# Fitting a minibinder to a phage coil-containing protein

How does a small helical protein grip a surface that mixes oily side chains with exposed backbone? The oily parts need partners of the right shape, while backbone groups that lose their water need hydrogen bonds in exchange. That is the problem posed by this site on a coil-containing protein from an unclassified Caudoviricetes phage, possibly one domain of it.

Target sequence: MSKVIYADCYDPDNRYVIYEDTPHEVVRNTYKWVNYKDKSGKLLPSPVQVLLKDLDKSHLETLCYFTLKGFPESVNKFMVDEWNYRIDMEI

Starting binder, 71 residues: SLSKDDGKRLMEMVMKFQGVSKKDQKKVQKIVDDFYKIKDPSERDIMNFILSLAKIVGMSPFHLAYSFGFP

The predicted pose of the binder on its target:
């Protein structure tokens, strides 16, 4: 039996779940970070969802630290796993 | 941190995306209005504001604080 470790709460039209045993190749193509602001800190006209694999390197680095507190443990795991994945795959 | 107008706009986006009921939308609007009446909000005022909103909309308090631009 596979345990759910994350359930999307942001997109009512495209809800998804991630299981404890979901390979990172699948996680990076499934998990979406939601941005309410642009890079300059200005509020966007509507939220923008970004796939984990598409996060800019500097943004991903920030999120590895930012998600240590106040998020489900799985969310921080996804950020760190993506960082390490990029190192392992030389991307 | 966001101005009153930008804070209201952020919460309108969050509530639409999260599917918050009309009744709960009124609660959020009041919480935002009351917070922006505070003239030099303390760290406790900010924490209470963020925690109250996050509970209603089902969002991480730290993600919401980040979106408002609080340190």
């Amino acid at each position: 039996m596979s345990k759910v470790i994350y359930a999307d709460c942001y997109d009512p039209d495209n809800r998804y779940v991630i299981y404890e045993d979901t390979p990172h190749e699948v996680v990076r193509n499934t998990y979406k970070w939601v941005n309410y602001k642009d890079k300059s800190g200005k509020l966007l006209p509507s939220p923008v969802q970004v796939l984990l694999k598409d996060l800019d390197k500097s943004h991903l680095e920030t999120l590895c630290y930012f998600t240590l507190k106040g998020f489900p443990e799985s969310v921080n795991k996804f950020m760190v796993d993506e960082w390490n994945y990029r190192i392992d795959m030389e991307i | 941190s966001l101005s009153k107008d930008d804070g209201k706009r952020l919460m309108e986006m969050v509530m639409k995306f999260q599917g918050v009921s009309k009744k709960d939308q009124k609660k959020v609007q009041k919480i935002v209005d009351d917070f922006y009446k505070i003239k030099d909000p303390s760290e406790r005022d900010i924490m209470n504001f963020i925690l109250s909103l996050a509970k209603i909309v089902g969002m991480s308090p730290f993600h919401l604080a980040y979106s408002f631009g609080f340190p």

Every structure and every change in binding here is computed, not measured. Each step mutates the working design, the best binder so far, and is compared with it.

## Helix 4 and the loop before it

What do F to Y at position 62 and Y to K at position 66 do to affinity? In the binder's helix 4, F62 lies against the target's K69, G70 and F71, and Y66 against its F66. They reduce predicted affinity, and are dropped. The variant has no reliable placement on the target. Trading a ring for a charge may be costly, but neither mutation is isolated.

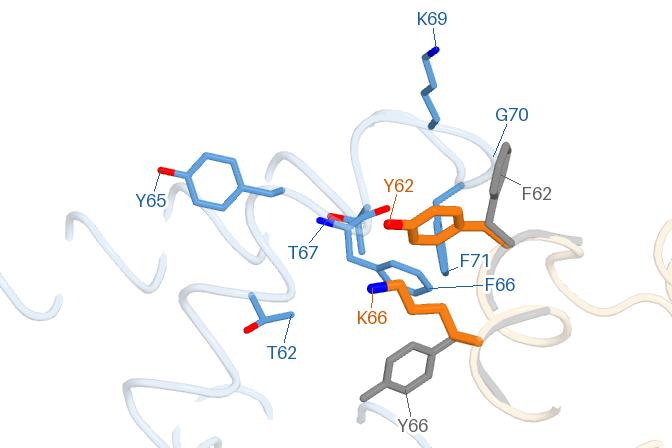
F to Y at 62 and Y to K at 66, overlaid on the earlier pose near target F66, K69 and F71, with old side chains gray, new ones orange and target residues blue. Only one of the repeated predictions is pictured each time, with dashes for its possible hydrogen bonds; a bond that most other predictions lack is treated as absent in the text.

True or false: M to L at position 59 with S to L at position 60 would boost affinity. In this binder loop, M59 touches the target's Y10 and Y36, while S60 touches its F71 and hydrogen-bonds to its G70 backbone. False; predicted affinity goes down. The pose is uncertain, though leucine's lack of a hydroxyl at 60 may contribute.

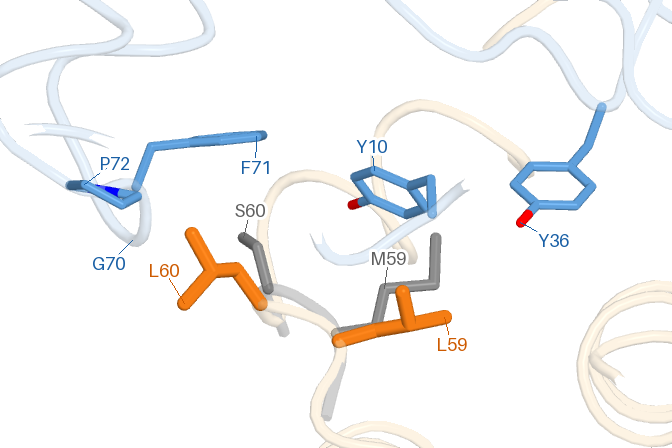
M to L at 59 and S to L at 60, overlaid on the earlier pose near target Y10, Y36, G70 and F71.

Is Y to T at position 66 alone, replacing the ring that meets the target's F66, likely to make the binder stickier? No, it is predicted to be less sticky. No dependable pose emerges. Threonine keeps a hydroxyl but loses the ring, so this result and the lysine variant both suggest that aromatic surface matters here.

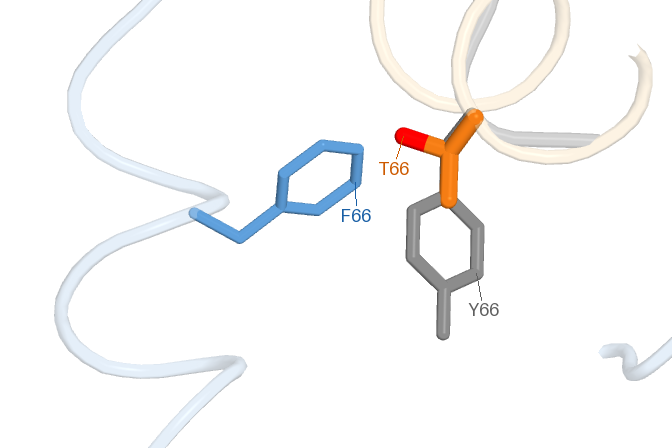
Y to T at 66, overlaid on the earlier pose beside target F66.

What does F to W at position 62 do to affinity, enlarging the ring beside the target's K69, G70 and F71? It leaves predicted affinity about the same, so F62 stays. The placement is unresolved, and a larger ring offers no evident benefit.

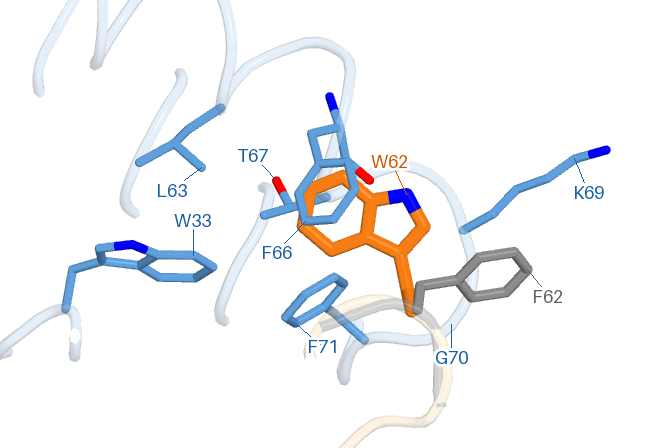
F to W at 62, overlaid on the earlier pose near target W33, L63, F66 and F71.

## Helix 1 and the target's Y36 patch

True or false: L to E at position 10 with S to A at position 67 would boost affinity. L10, in the binder's helix 1, rests on the target's Y36 and L43; S67, in helix 4, makes a backbone hydrogen bond to its K37. False; predicted affinity falls, and the pose is unclear. Alanine keeps the backbone groups, so a charge on the oily patch is the likelier culprit.

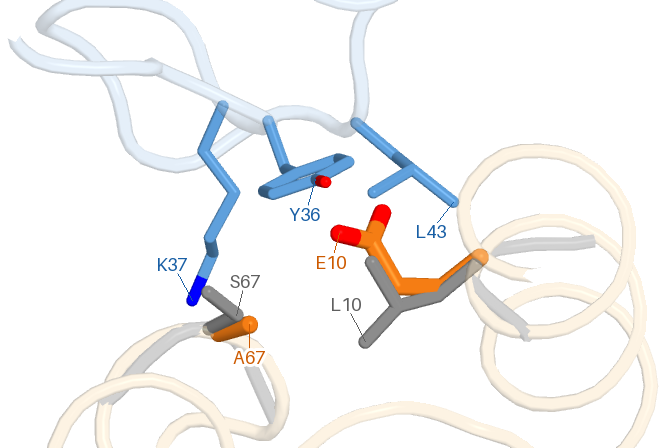
L to E at 10 and S to A at 67, overlaid on the earlier pose near target Y36, K37 and L43.

Is L to H at position 10 alone, at that same contact with the target's Y36 and L43, likely to make the binder stickier? No, the model makes it less sticky. Without a trustworthy pose the reason is tentative, but a flat, polar ring probably covers this patch less well than leucine.

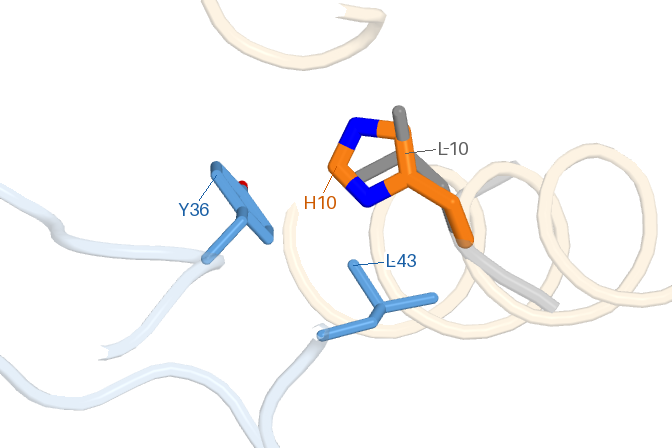
L to H at 10, overlaid on the earlier pose near target Y36 and L43.

What do V to W at position 14 and F to V at position 17 do to affinity? Further along helix 1, V14 touches the target's Y36, and F17 spans its Y10, D11, V34, P47 and Q49. They reduce predicted affinity and leave the placement in doubt. Tryptophan may crowd its site, or valine may leave a gap. The starting binder remains the working design.

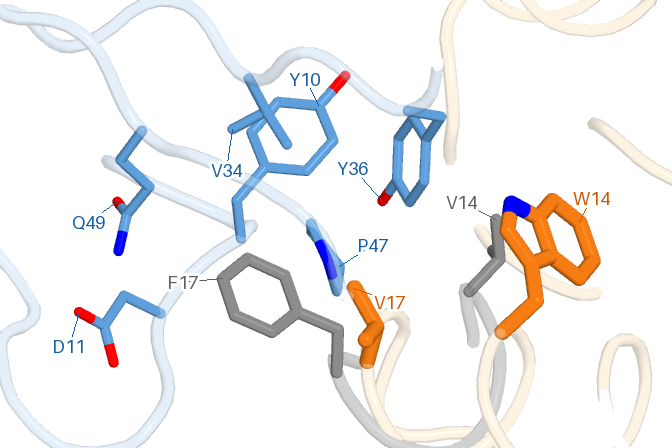
V to W at 14 and F to V at 17, overlaid on the earlier pose near target Y10, V34, Y36 and P47.

## Helices 3 and 4 beside the target's F71 loop

True or false: M to R at position 47 would boost affinity. M47, in the binder's helix 3, has no lasting contact with the target. True, predicted affinity goes up, and R47 enters the working design. The arginine hydrogen-bonds to the backbone of target G70, replacing a bond from binder S60, and the pose shifts. Binder E43 now forms a salt bridge with target K69, L51 meets target F71, and F62 reaches target W33. Arginine's long reach and hydrogen-bond donors plausibly anchor this arrangement.

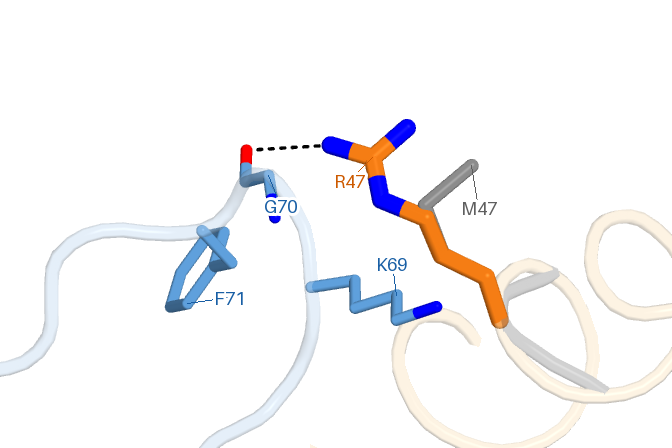
M to R at 47 near target K69, G70 and F71, with the old binder overlaid on the new pose.

Is H to N at position 63 with P to V at position 71 likely to make the binder stickier? H63, in helix 4, touches the target's W33 and V34 and hydrogen-bonds to the V34 backbone; the terminal P71 grazes its F66 and T67. No, predicted binding is about unchanged, and the pair is set aside. N63 keeps the hydrogen bond and the W33 contact, and V71 settles on target F66, but binder E43 loses its salt bridge. Gains and losses may cancel.

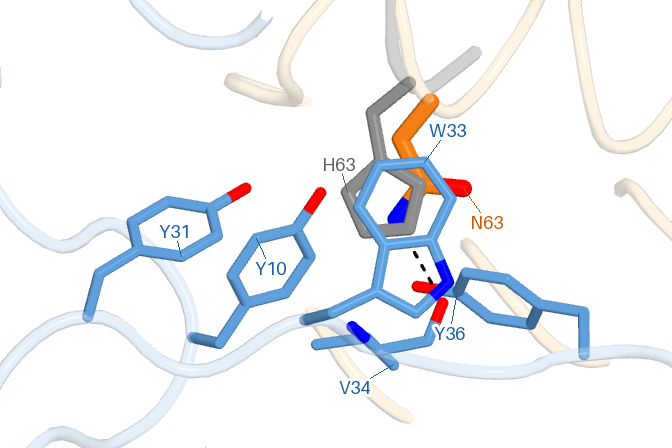
H to N at 63 near target W33, V34 and Y36.

What do P to V at position 61 and F to L at position 70 do to affinity? P61 begins helix 4 and rests on the target's F71, while F70, in the binder's tail, only brushes its F66. They reduce predicted affinity. Neither replacement holds a contact, and binder L51 leaves target F71. Proline may help by both shaping the start of the helix and meeting that ring.

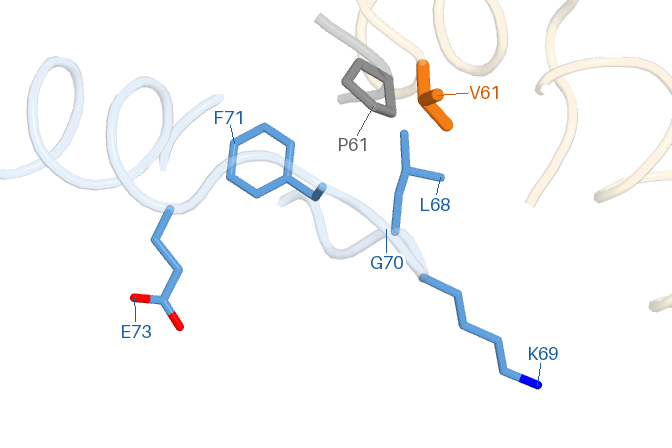
P to V at 61 near target G70, F71 and E73.

True or false: L to V at position 10 with E to I at position 43 would boost affinity. L10 covers the target's Y36 and L43, and E43, in helix 3, pairs with its K69. False; predicted affinity drops sharply, with no credible pose. Valine has less reach and isoleucine cannot form a salt bridge, so both sites may suffer.

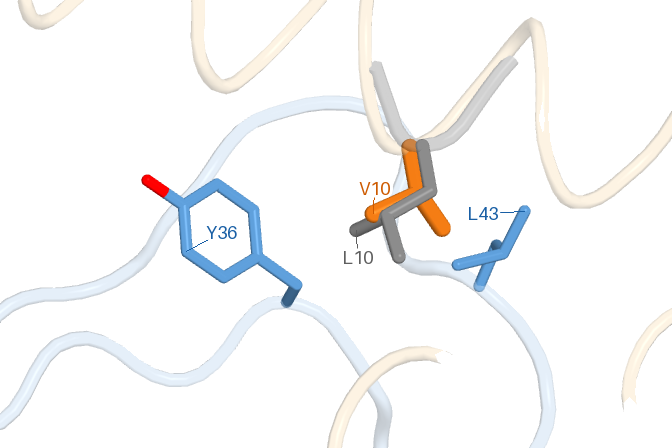
L to V at 10, overlaid on the earlier pose near target Y36 and L43.

Is R to M at position 47 with K to N at position 55 likely to make the binder stickier? Both lie in helix 3, where R47 bonds to the target's G70 backbone and K55 has no regular partner. No, it is expected to be less sticky. M47 just skims target F71, N55 finds no partner, and binder E43 loses its salt bridge. This reverses the earlier arginine gain and points to position 47.

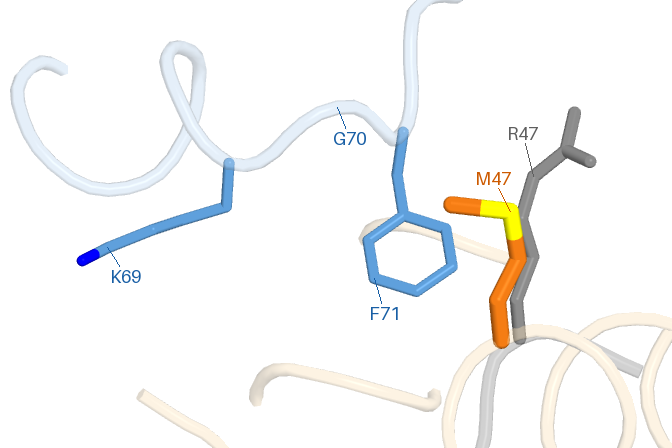
R to M at 47 near target K69, G70 and F71.

## Around the target's W33

What do G to V at position 58 and H to N at position 63 do to affinity? G58, in the loop before helix 4, has no settled contact; H63 touches the target's W33 and V34 and bonds to the V34 backbone. They raise predicted affinity, and both are kept. V58 reaches target C9 and N63 preserves the hydrogen bond, although binder F17 leaves target V34, P47 and Q49. The added nonpolar contact may explain the gain, but valine is never tested alone.

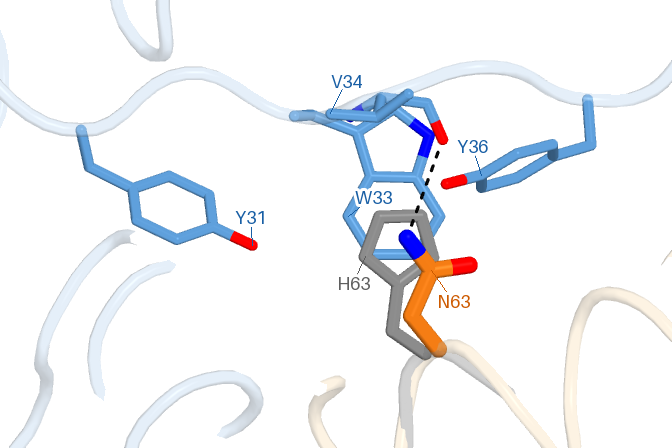
H to N at 63 near target Y31, W33 and V34.

True or false: P to F at position 61 with N to F at position 63 would boost affinity. P61 meets the target's F71, while N63 touches its W33 and bonds to its V34 backbone. False; predicted affinity falls steeply, and no firm pose is found. Phenylalanine cannot supply the side-chain hydrogen bond that histidine and asparagine can, and a bulky ring at 61 may also disrupt the fit.

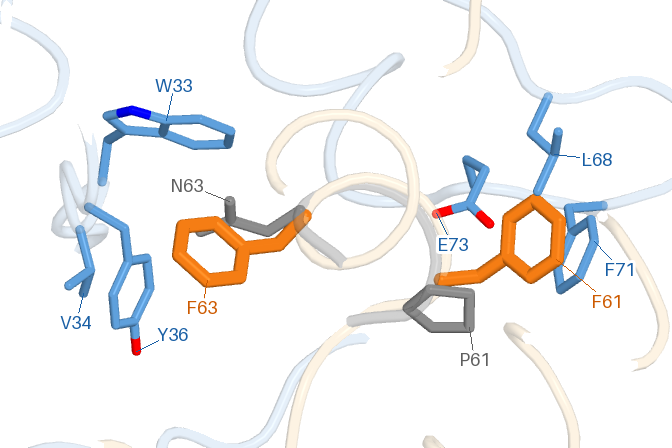
P to F at 61 and N to F at 63, overlaid on the earlier pose near target W33, V34 and F71.

Is R to N at position 44 with F to L at position 62 likely to make the binder stickier? R44, in helix 3, has no consistent target contact; F62 now sits among the target's W33, L63, F66, E73, V75 and N76. Yes, it is predicted to be much stickier, and both join the working design. N44 remains without a partner. L62 touches target W33, L63 and F66 and makes a backbone hydrogen bond to E73, while binder S60 and P61 gain contacts with target V75 and E73, respectively. Leucine may seat better than a ring in this pocket, though an indirect effect from position 44 remains possible.

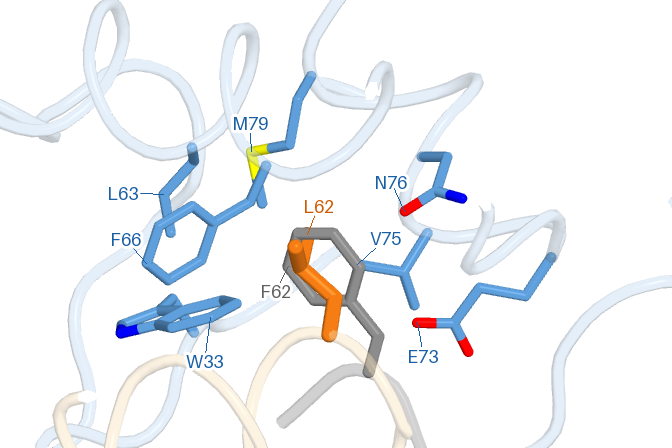
F to L at 62 among target W33, L63, F66, E73 and V75.

## The flanks near the target's Y10 and F66

What do F to H at position 17 and A to L at position 65 do to affinity? F17 now touches the target's P12, and A65, in helix 4, touches its F71. They raise predicted affinity, and both are carried forward. H17 lies against target Y10, and L65 reaches target F66 and K69. Leucine plausibly fills space beside the ring and the lysine's hydrocarbon stem, but the credit cannot be divided.

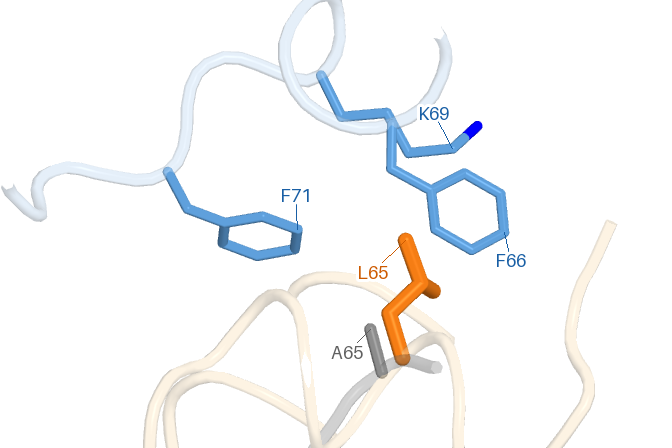
A to L at 65 near target F66, K69 and F71.

True or false: V to K at position 58 with L to A at position 65 would boost affinity. V58 rests on the target's C9, and L65 on its F66 and K69. False; predicted affinity goes down a long way, and the pair is discarded. K58 only grazes target D8, and A65 keeps F66 but loses K69. Binder S60 and P61 also lose hold of target E73. Reduced nonpolar packing at either mutated site could be responsible.

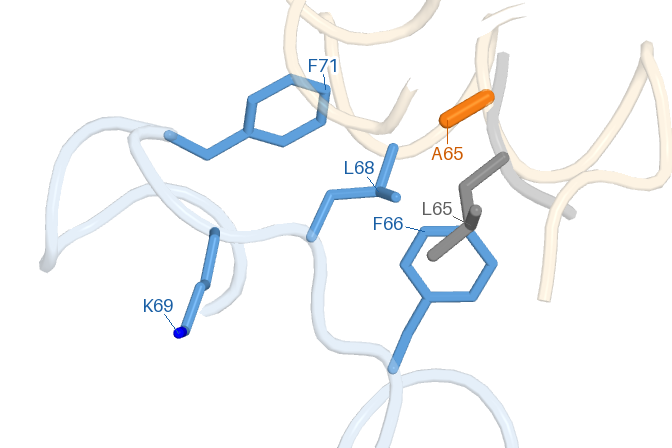
L to A at 65 near target F66, L68, K69 and F71.

## What the target wants

The best design overall is the one that gains H17 and L65, on top of N44, R47, V58, L62 and N63. Its modelled interface is confident, and its predicted binding is far better than the starting binder's.

Final sequence: SLSKDDGKRLMEMVMKHQGVSKKDQKKVQKIVDDFYKIKDPSENDIRNFILSLAKIVVMSPLNLLYSFGFP

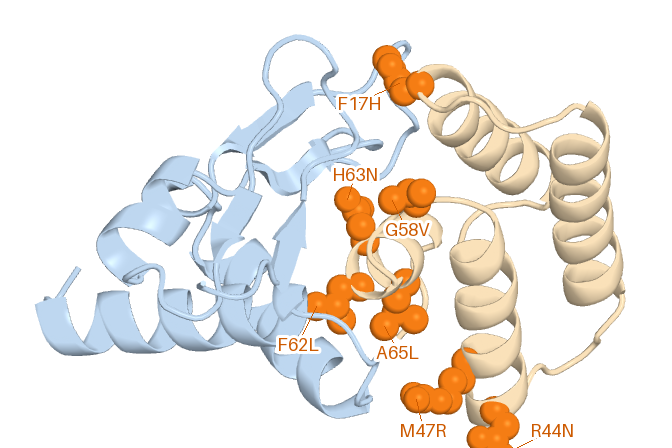
The final complex, with the target pale blue, the binder pale orange and side chains that differ from the start as orange spheres.

The predictions favor a nonpolar core built on helix 4. Leucine at 62 sits among the target's F66, T67, V75 and N76, leucine at 65 covers its F66 and K69, and tyrosine at 66 spreads over its W33, H59, T62, L63 and F66. P61, with I50 and L51 from helix 3, meets target F71. On the other side, L10 covers target Y36 and L43, H17 meets target Y10, and V58 touches target C9.

Around that core, they favor polar side chains with specific partners: arginine at 47 for the target's backbone at K69 or G70, glutamate at 43 for its K69, serine at 60 for its E73, and asparagine or histidine at 63 for its V34 backbone.

They argue against polar or shorter residues at 10, losing the ring at 66, and giving up the arginine at 47, and they show no reward for a larger ring at 62. With less certainty, since these mutations come in pairs, they also discourage replacing P61, putting lysine at 58 or alanine at 65, and placing purely nonpolar side chains at 43, 60 or 63.